# Reshaping a nanobody's interface with ribonuclease VapC

The target is ribonuclease VapC from an Armatimonadota bacterium: MSQNEFILDSYAMLVFLQKEPGYGRVEALLKRAMSGEVKLHISAINMAEVQYYVIRRGRDAAKILAALEALPFRVESADSYIPAAVELKAKYGIPLPDCFAAAVAQDLKCPLVTGDREFRKLGEAVTVEWLR

The starting binder is a 118-residue nanobody (VHH): QVQLVESGGGLVRPGGSLRLSCAASGSTSGILVMGWYRQAPGKQRELVARINFNGRTGYADSVKGRFTISRDNAKNAVYLQMNSLKPEDTAVYYCNALPLEGSLYEYWGQGTQVTVSS

Predicted starting complex, target first:
């Protein structure tokens, strides 16, 4: 079955920005999103993590932040996902930012693209596309 | 992989107008940010205007209200309309692009001279 919607978390975006193993898959998804072939989602919480990483690096932060803003993401509001994220935190004990990514993936019923091993704790609660 | 070619520079009197064009060629899935920088003799290169793929713009304070940046995503082209030109706008103007390819690798054009003089 063809999949045309994906959730990315901060792990996936940092893999792309740092050219770590798995970056080619993230690049391919971004290219397909630029062409309108797929829809990409990211929680506002996870986007904040990416932006913090970029600002902390210091150099060329303004250019990279402008590029991130131009990427064709649907940035999912944190407010609407608080109840779901808290339930996931209480049940599985993974970090709260990861719970927001999982909550979006559950709501939209589409794969979460990541390599963050914390998501293994969710089992079948979320479909994960692993970047490794 | 991305090549940038500027055009439209030249000599103009104070108060005049010029329109700079820059076309990107080569293989690209999309250019996330395009812009114009300038460098006067003995000075550092400075941002003039920037435009994102989604149309959002940014301008240096020194050109706000006088310059307008626009882009044509289908042609991978960026334009700078420069009105009310002043002698201090004299510089080499460089096209800049930040494509998705290569984890946001930055590309520069060769530059086009703009001279504002009576």
């Amino acid at each position: 079955m063809s999949q045309n919607e994906f959730i990315l978390d901060s792990y996936a975006m940092l893999v792309f920005l740092q050219k770590e193993p798995g970056y080619g898959r993230v690049e391919a998804l971004l290219k397909r999103a630029m062409s309108g072939e797929v829809k990409l989602h990211i929680s506002a919480i996870n986007m904040a993590e990416v932006q913090y990483y970029v600002i902390r690096r210091g150099r060329d932060a303004a250019k990279i932040l402008a590029a991130l803003e131009a990427l064709p993401f649907r940035v999912e509001s944190a407010d609407s996902y608080i109840p779901a994220a808290v339930e996931l935190k209480a049940k599985y004990g993974i970090p709260l930012p990861d719970c927001f990514a999982a909550a979006v993936a559950q709501d939209l019923k589409c794969p979460l693209v990541t390599g963050d091993r914390e998501f293994r704790k969710l089992g079948e609660a979320v479909t994960v596309e692993w970047l490794r | 992989q991305v090549q940038l070619v500027e055009s439209g520079g030249g000599l103009v009197r104070p108060g005049g107008s010029l329109r700079l064009s820059c076309a990107a060629s080569g293989s690209t899935s999309g250019i996330l940010v395009m812009g114009w920088y300038r460098q006067a003799p003995g000075k550092q290169r400075e941002l003039v205007a920037r435009i994102n793929f989604n149309g959002r713009t940014g301008y240096a304070d020194s050109v706000k209200g006088r310059f307008t940046i626009s882009r044509d995503n289908a042609k991978n082209a960026v334009y700078l309309q420069m009105n009310s030109l002043k002698p201090e706008d004299t510089a080499v103007y460089y096209c800049n692009a930040l494509p998705l390819e290569g984890s946001l690798y930055e590309y520069w054009g060769q530059g086009t001279q703009v001279t504002v003089s009576s």

The site is mostly helical. Target residues F16, L30, M34, A67, A70 and L71 form a nonpolar surface, bordered by the charged K19, E27, K31, K63 and E69. The nanobody meets it with all three of its binding loops, CDR1, CDR2 and CDR3. Numbering runs sequentially along each chain and follows no antibody scheme.

Every complex here is a computed model, and every binding outcome is a prediction rather than a measurement. Each mutant is built on, and compared with, the baseline: the best design up to that point.

## The nonpolar surface and its border

The first mutation is G30->N in the binder's CDR1, where glycine only grazes target M34. It would seem that G30->N leaves predicted affinity for the target much higher, and this mutant becomes the baseline. The asparagine rests against M34, probably filling space that glycine leaves empty. Farther off, binder R50 gains contact with target A62 and binder N96 hydrogen-bonds to target K63, so some of the benefit may be indirect.

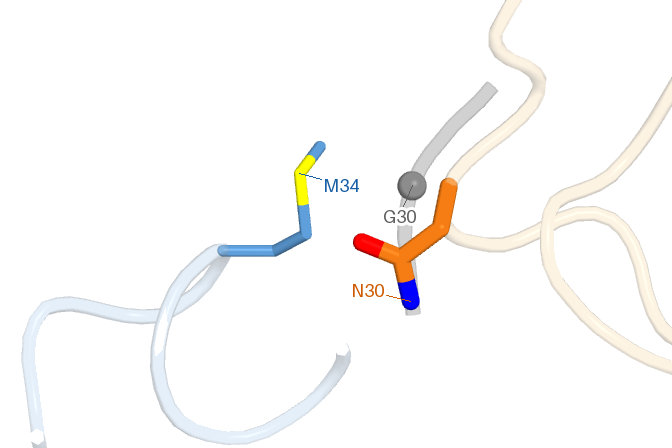
G30->N beside target M34, with the old residue in gray, the new one in orange and the target in blue. Only one of the repeated predictions is pictured each time, with dashes for its possible hydrogen bonds; the text counts only contacts that most of the models share.

In R50->W/L98->D, the binder exchanges an arginine lying against target A62 and a leucine lying against target K63. The prediction: a much worse binder. The mutant cannot be placed reliably on the target, so its contacts are unknown. Tryptophan may be too bulky, or aspartate may be costly to shield from water even beside a lysine.

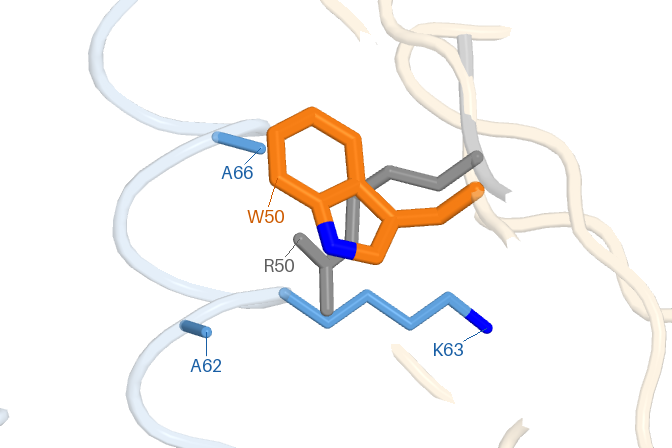
R50->W near target A62, K63 and A66.

L100->I alters a CDR3 leucine that nestles among target F16, L30 and K31. In the model, this variant engages the target less strongly than the baseline does. Isoleucine keeps F16 and L30 but trades K31 for M34, while binder N30 makes the opposite trade and binder V33 loses target A66 and A67. Branching nearer the backbone apparently disturbs how the neighbors fit, although size and hydrophobicity hardly change.

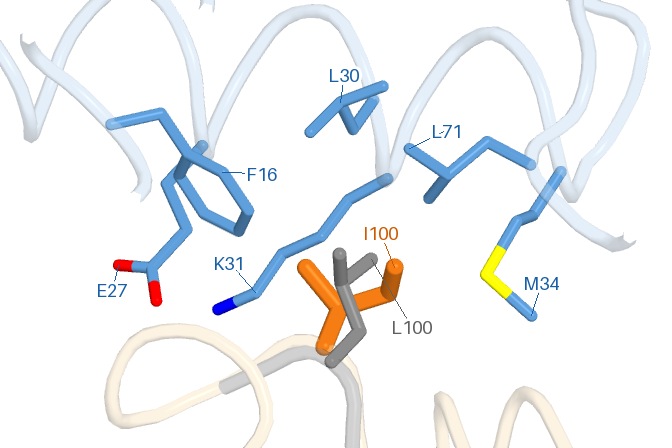
L100->I among target F16, L30, K31 and M34.

L32->M replaces a CDR1 leucine that touches target M34, A67, A70 and L71. The mutation greatly weakens predicted binding. Methionine retains M34 and L71 but misses both alanines, the nanobody shifts, and binder Y37 loses its hydrogen bond to target K63. An unbranched chain seems unable to fill this spot as leucine does.

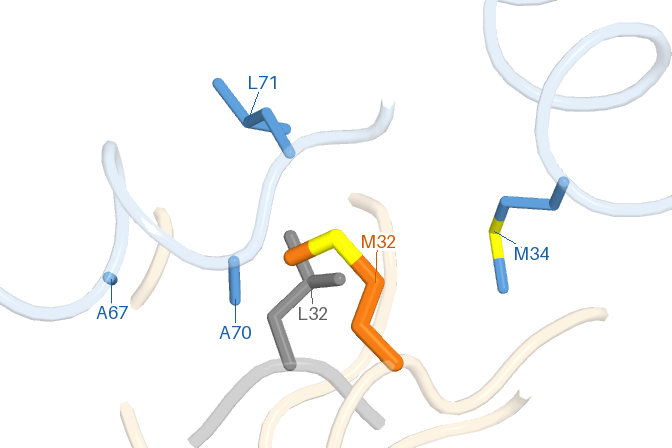
L32->M with target M34, A67, A70 and L71.

N30->G/L100->Q restores the binder's glycine beside target M34 and puts an amide where leucine meets target F16, L30 and K31. Once both mutations are made, the binder is expected to grip the target far more loosely than the baseline does. No dependable complex emerges. The reversion gives up an earlier gain, and glutamine probably suits the nonpolar F16 and L30 poorly, but their shares cannot be separated.

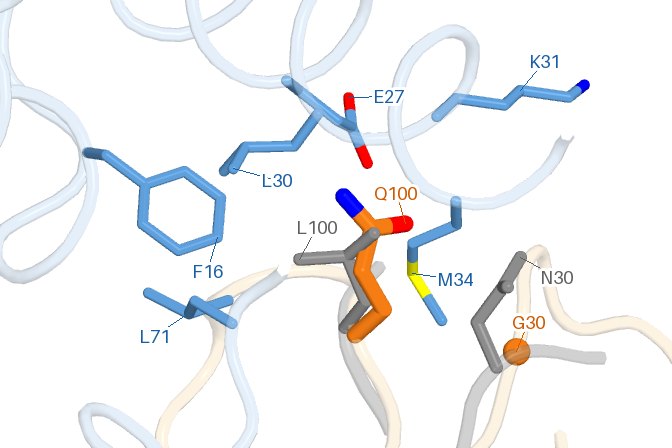
N30->G/L100->Q near target F16, L30, K31 and M34.

## CDR3 and CDR2 at the polar edges

L98->I/S103->A changes two CDR3 residues. The leucine leans on target K63, while the serine hydrogen-bonds to the backbone of target F16 and touches F16, K19 and Y23. Once the pair is in place, the modeled interaction is undermined. Binder I98 adds target A67, and binder A103 touches target L17 and K19 and bonds through its backbone to Y23. The bond to F16 goes, however, as does that between binder Y37 and target K63, and these losses may outweigh the additions.

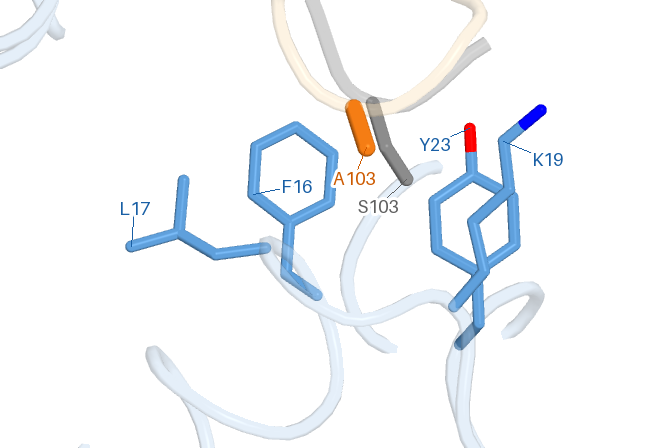
S103->A beside target F16, L17, K19 and Y23.

N54->F/R56->L lies in CDR2, where N54 brushes target E69 and A70, and R56 forms a salt bridge with E69. It would seem that the pair leaves computed affinity far lower. The model finds no convincing placement. Neither new side chain can pair with a carboxylate, so the likely cost is leaving E69 without its charged partner.

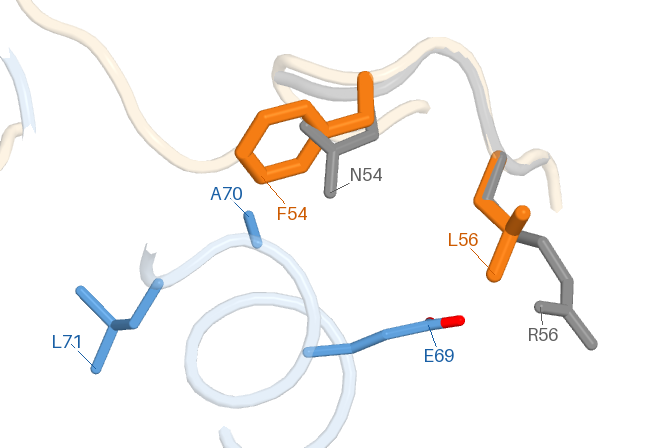
N54->F/R56->L laid onto the baseline's pose, near target E69, A70 and L71.

S103->G removes the binder side chain that bonds to the backbone of target F16 and touches K19 and Y23. The prediction for S103->G: a better binder, which becomes the baseline. Glycine itself makes only glancing contacts, but binder E101 now reaches target E27 and binder Y37 bonds to target D60. Binder E106 also ceases to sit close to the like-charged D60. Glycine's small size and flexibility may let the loop settle more comfortably, even though binder L104 loses target I64.

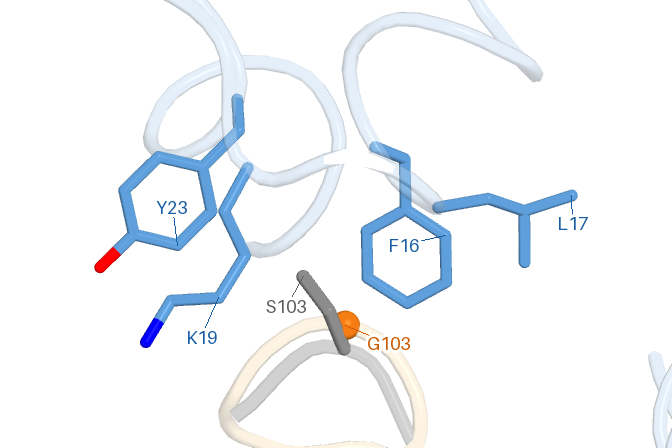
S103->G beside target F16, L17, K19 and Y23.

F53->Q/G102->R replaces a CDR2 ring resting on target M34 and a CDR3 glycine whose backbone bonds to target E27. This variant is predicted to engage the target more strongly than the baseline does, and both mutations are carried forward. Binder Q53 scarcely reaches the target, whereas the backbone of R102 bonds to target K19 as well as E27. Binder G103 gains a backbone bond to E27, and binder N54 bonds to the backbone of target E69. Better anchoring at both edges plausibly explains the gain, though neither mutation can take sole credit.

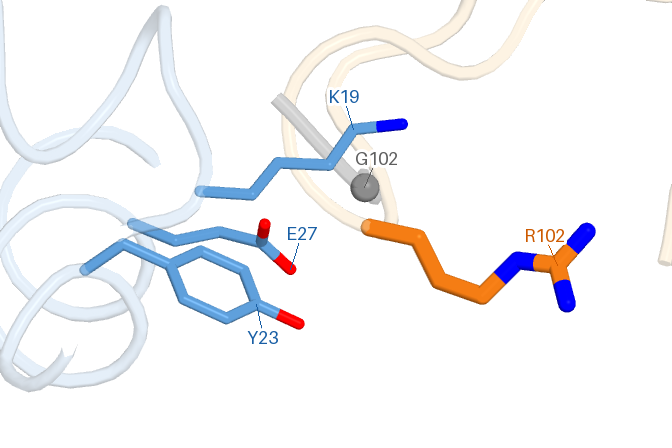
G102->R near target K19, Y23 and E27.

## The surfaces around target A70 and F16

L32->K/N52->S alters the binder leucine seated among target M34, A67, A70 and L71, along with an asparagine that hydrogen-bonds to target E69 and the backbone of A66. The pair sharply weakens predicted binding, and no trustworthy arrangement results. Lysine probably brings a charge into nonpolar surroundings, and serine may be too short to reproduce the asparagine's bonds.

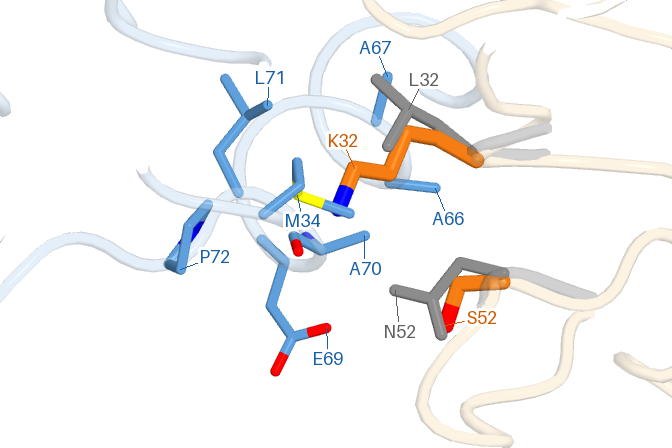
L32->K/N52->S laid onto the baseline's pose, with target M34, A66, A67, E69, A70 and L71.

L104->R/Y105->F changes a CDR3 leucine in contact with target F16 and a tyrosine that just skims target K19. With these mutations made, the binder is expected to hold the target much more loosely than the baseline does. Its position on the target is uncertain. One plausible cause is the exchange of a nonpolar partner for F16 for a positive charge, with K19 nearby.

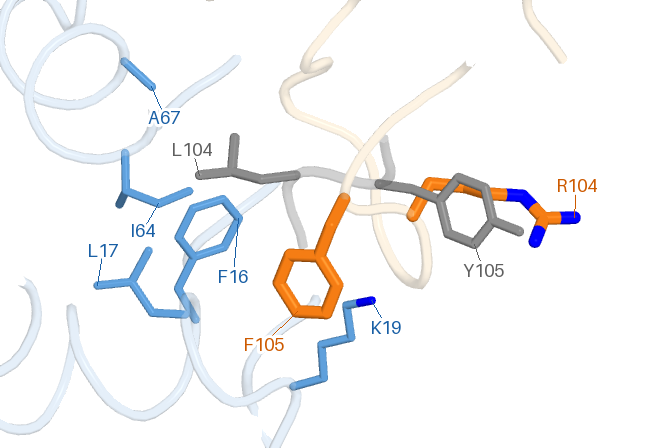
L104->R/Y105->F laid onto the baseline's pose, near target F16, L17, K19 and I64.

In R102->F/G103->V, both original binder residues bond through their backbones to target E27, and R102 also bonds to K19. Once they are replaced, the modeled interaction is badly undermined. Phenylalanine lies against target F16, L17, I64 and A67, and valine against L17, but the backbone bonds are gone. Binder N30, L32 and V33 all lose contacts as well. The nonpolar pair seems to draw CDR3 into a different position at CDR1's expense.

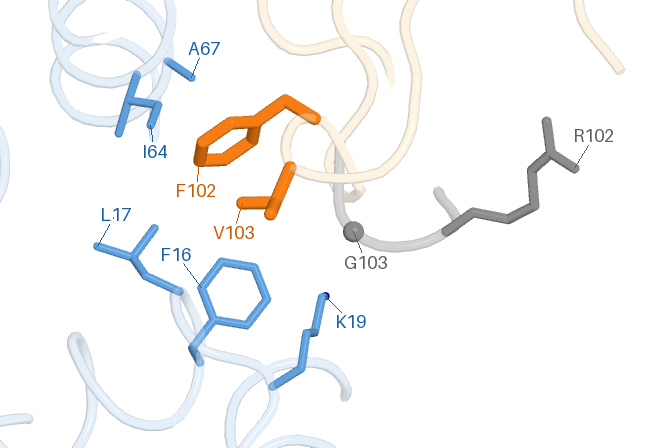
R102->F/G103->V with the old binder laid onto the new pose, near target F16, L17, I64 and A67.

L32->S/Y105->E puts serine where the binder's leucine meets target M34, A67, A70 and L71, and glutamate where its tyrosine lightly touches target K19. It would seem that these mutations leave predicted affinity far lower. The modeled complex is too uncertain to inspect. Serine likely leaves the nonpolar surface uncovered, though the new charge could also contribute.

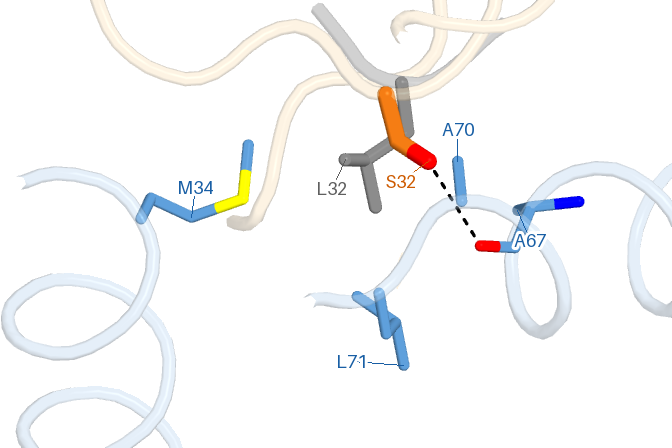
L32->S with target M34, A67, A70 and L71.

## Contacts from target E27 to the helix bearing K63 and E69

R102->S shortens the binder residue whose backbone bonds to target K19 and E27. The computed result: a worse binder. Serine keeps the bond to E27 but not the one to K19, and neighboring binder G103 loses its own bond to E27. Arginine thus seems to help indirectly, perhaps by favoring a loop shape that presents the backbone to the target.

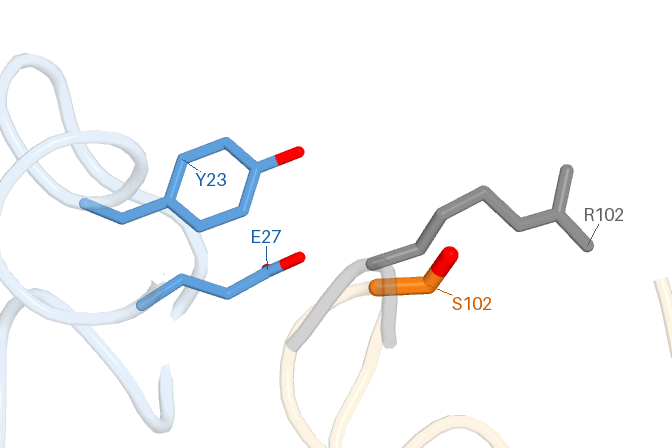
R102->S beside target Y23 and E27.

L32->V trims the binder leucine that spans target M34, A67, A70 and L71. In the model, this variant engages the target far less strongly than the baseline does. Valine keeps the other partners but falls short of M34, and binder N54 and N96 lose hydrogen bonds. New contacts from binder Q53 to target M34 and A70 do not compensate. Taken with the methionine mutant, this suggests that the position needs both leucine's reach and its branched shape.

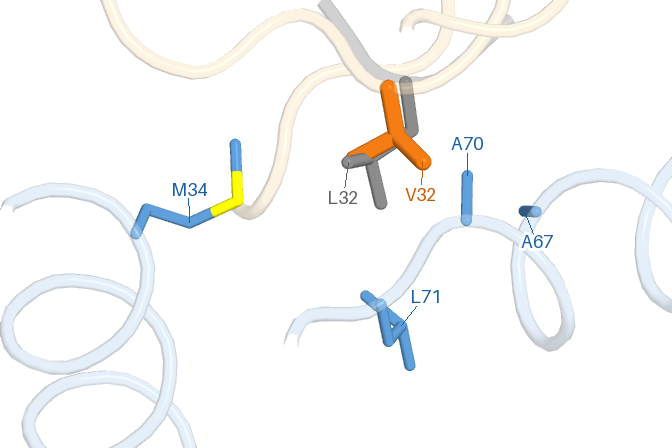
L32->V with target M34, A67, A70 and L71.

N52->H replaces the CDR2 asparagine that touches target A66 and A70 and hydrogen-bonds to E69 and the A66 backbone. The mutation greatly weakens predicted binding. Histidine merely rests against A66, and binder N54 and N96 lose their bonds to the target's E69 backbone and K63, respectively. The larger ring probably cannot put its polar atoms where the amide does.

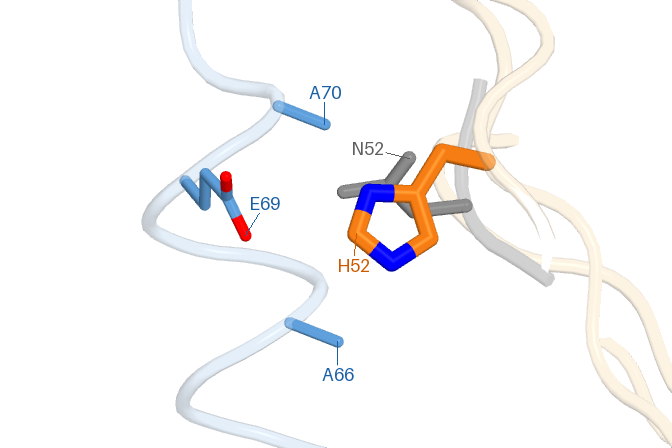
N52->H near target A66, E69 and A70.

N54->P/L98->N changes a binder asparagine bonded to the side chain and backbone of target E69, and the leucine beside target K63. Once both are changed, the binder is expected to grip more loosely than the baseline does. Binder N98 still touches K63, but P54 only lies against target A70. Hydrogen bonds from binder Y37 to K63 and from binder R102 to target K19 also disappear. Proline's inability to donate a hydrogen bond may matter, although the two mutations are not tested apart.

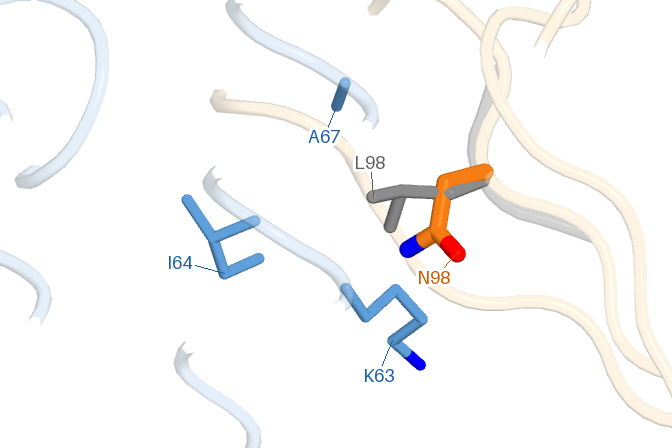
L98->N near target K63, I64 and A67.

## What this VapC surface asks of a binder

The best design carries G30->N/F53->Q/G102->R/S103->G. It is predicted to bind far better than the starting nanobody, and its interface is modeled with confidence.

Its sequence is: QVQLVESGGGLVRPGGSLRLSCAASGSTSNILVMGWYRQAPGKQRELVARINQNGRTGYADSVKGRFTISRDNAKNAVYLQMNSLKPEDTAVYYCNALPLERGLYEYWGQGTQVTVSS

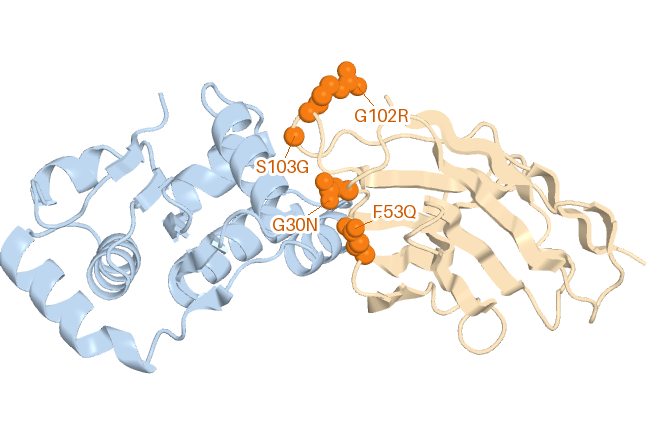
The whole final complex, with the target in pale blue, the binder in pale orange and the side chains that differ from the start as orange spheres.

The predictions favor a precisely fitted nonpolar center: binder L32 against target M34, A67, A70 and L71, and binder L100 against target F16, L30 and K31. Even conservative substitutes for these leucines fare worse. Beside them, asparagine is preferred to glycine at binder position 30, and L104 supplies a nonpolar partner for target F16.

At the edges, the predictions favor polar contacts. The binder's N52, N54 and R56 offer small amides and a positive charge to target E69, with the clearest evidence for N52, while its Y37, N96 and E106 engage target K63. In CDR3, glycine at 103 and arginine at 102 are each preferred to serine, and this stretch of backbone bonds to target K19 and E27.

The models argue against reshaping the central leucines. Less directly, through paired mutations, they also argue against polar or charged residues in the center and nonpolar replacements at the hydrogen-bonded edges. A new contact appears to be worth little here if it unseats the existing ones.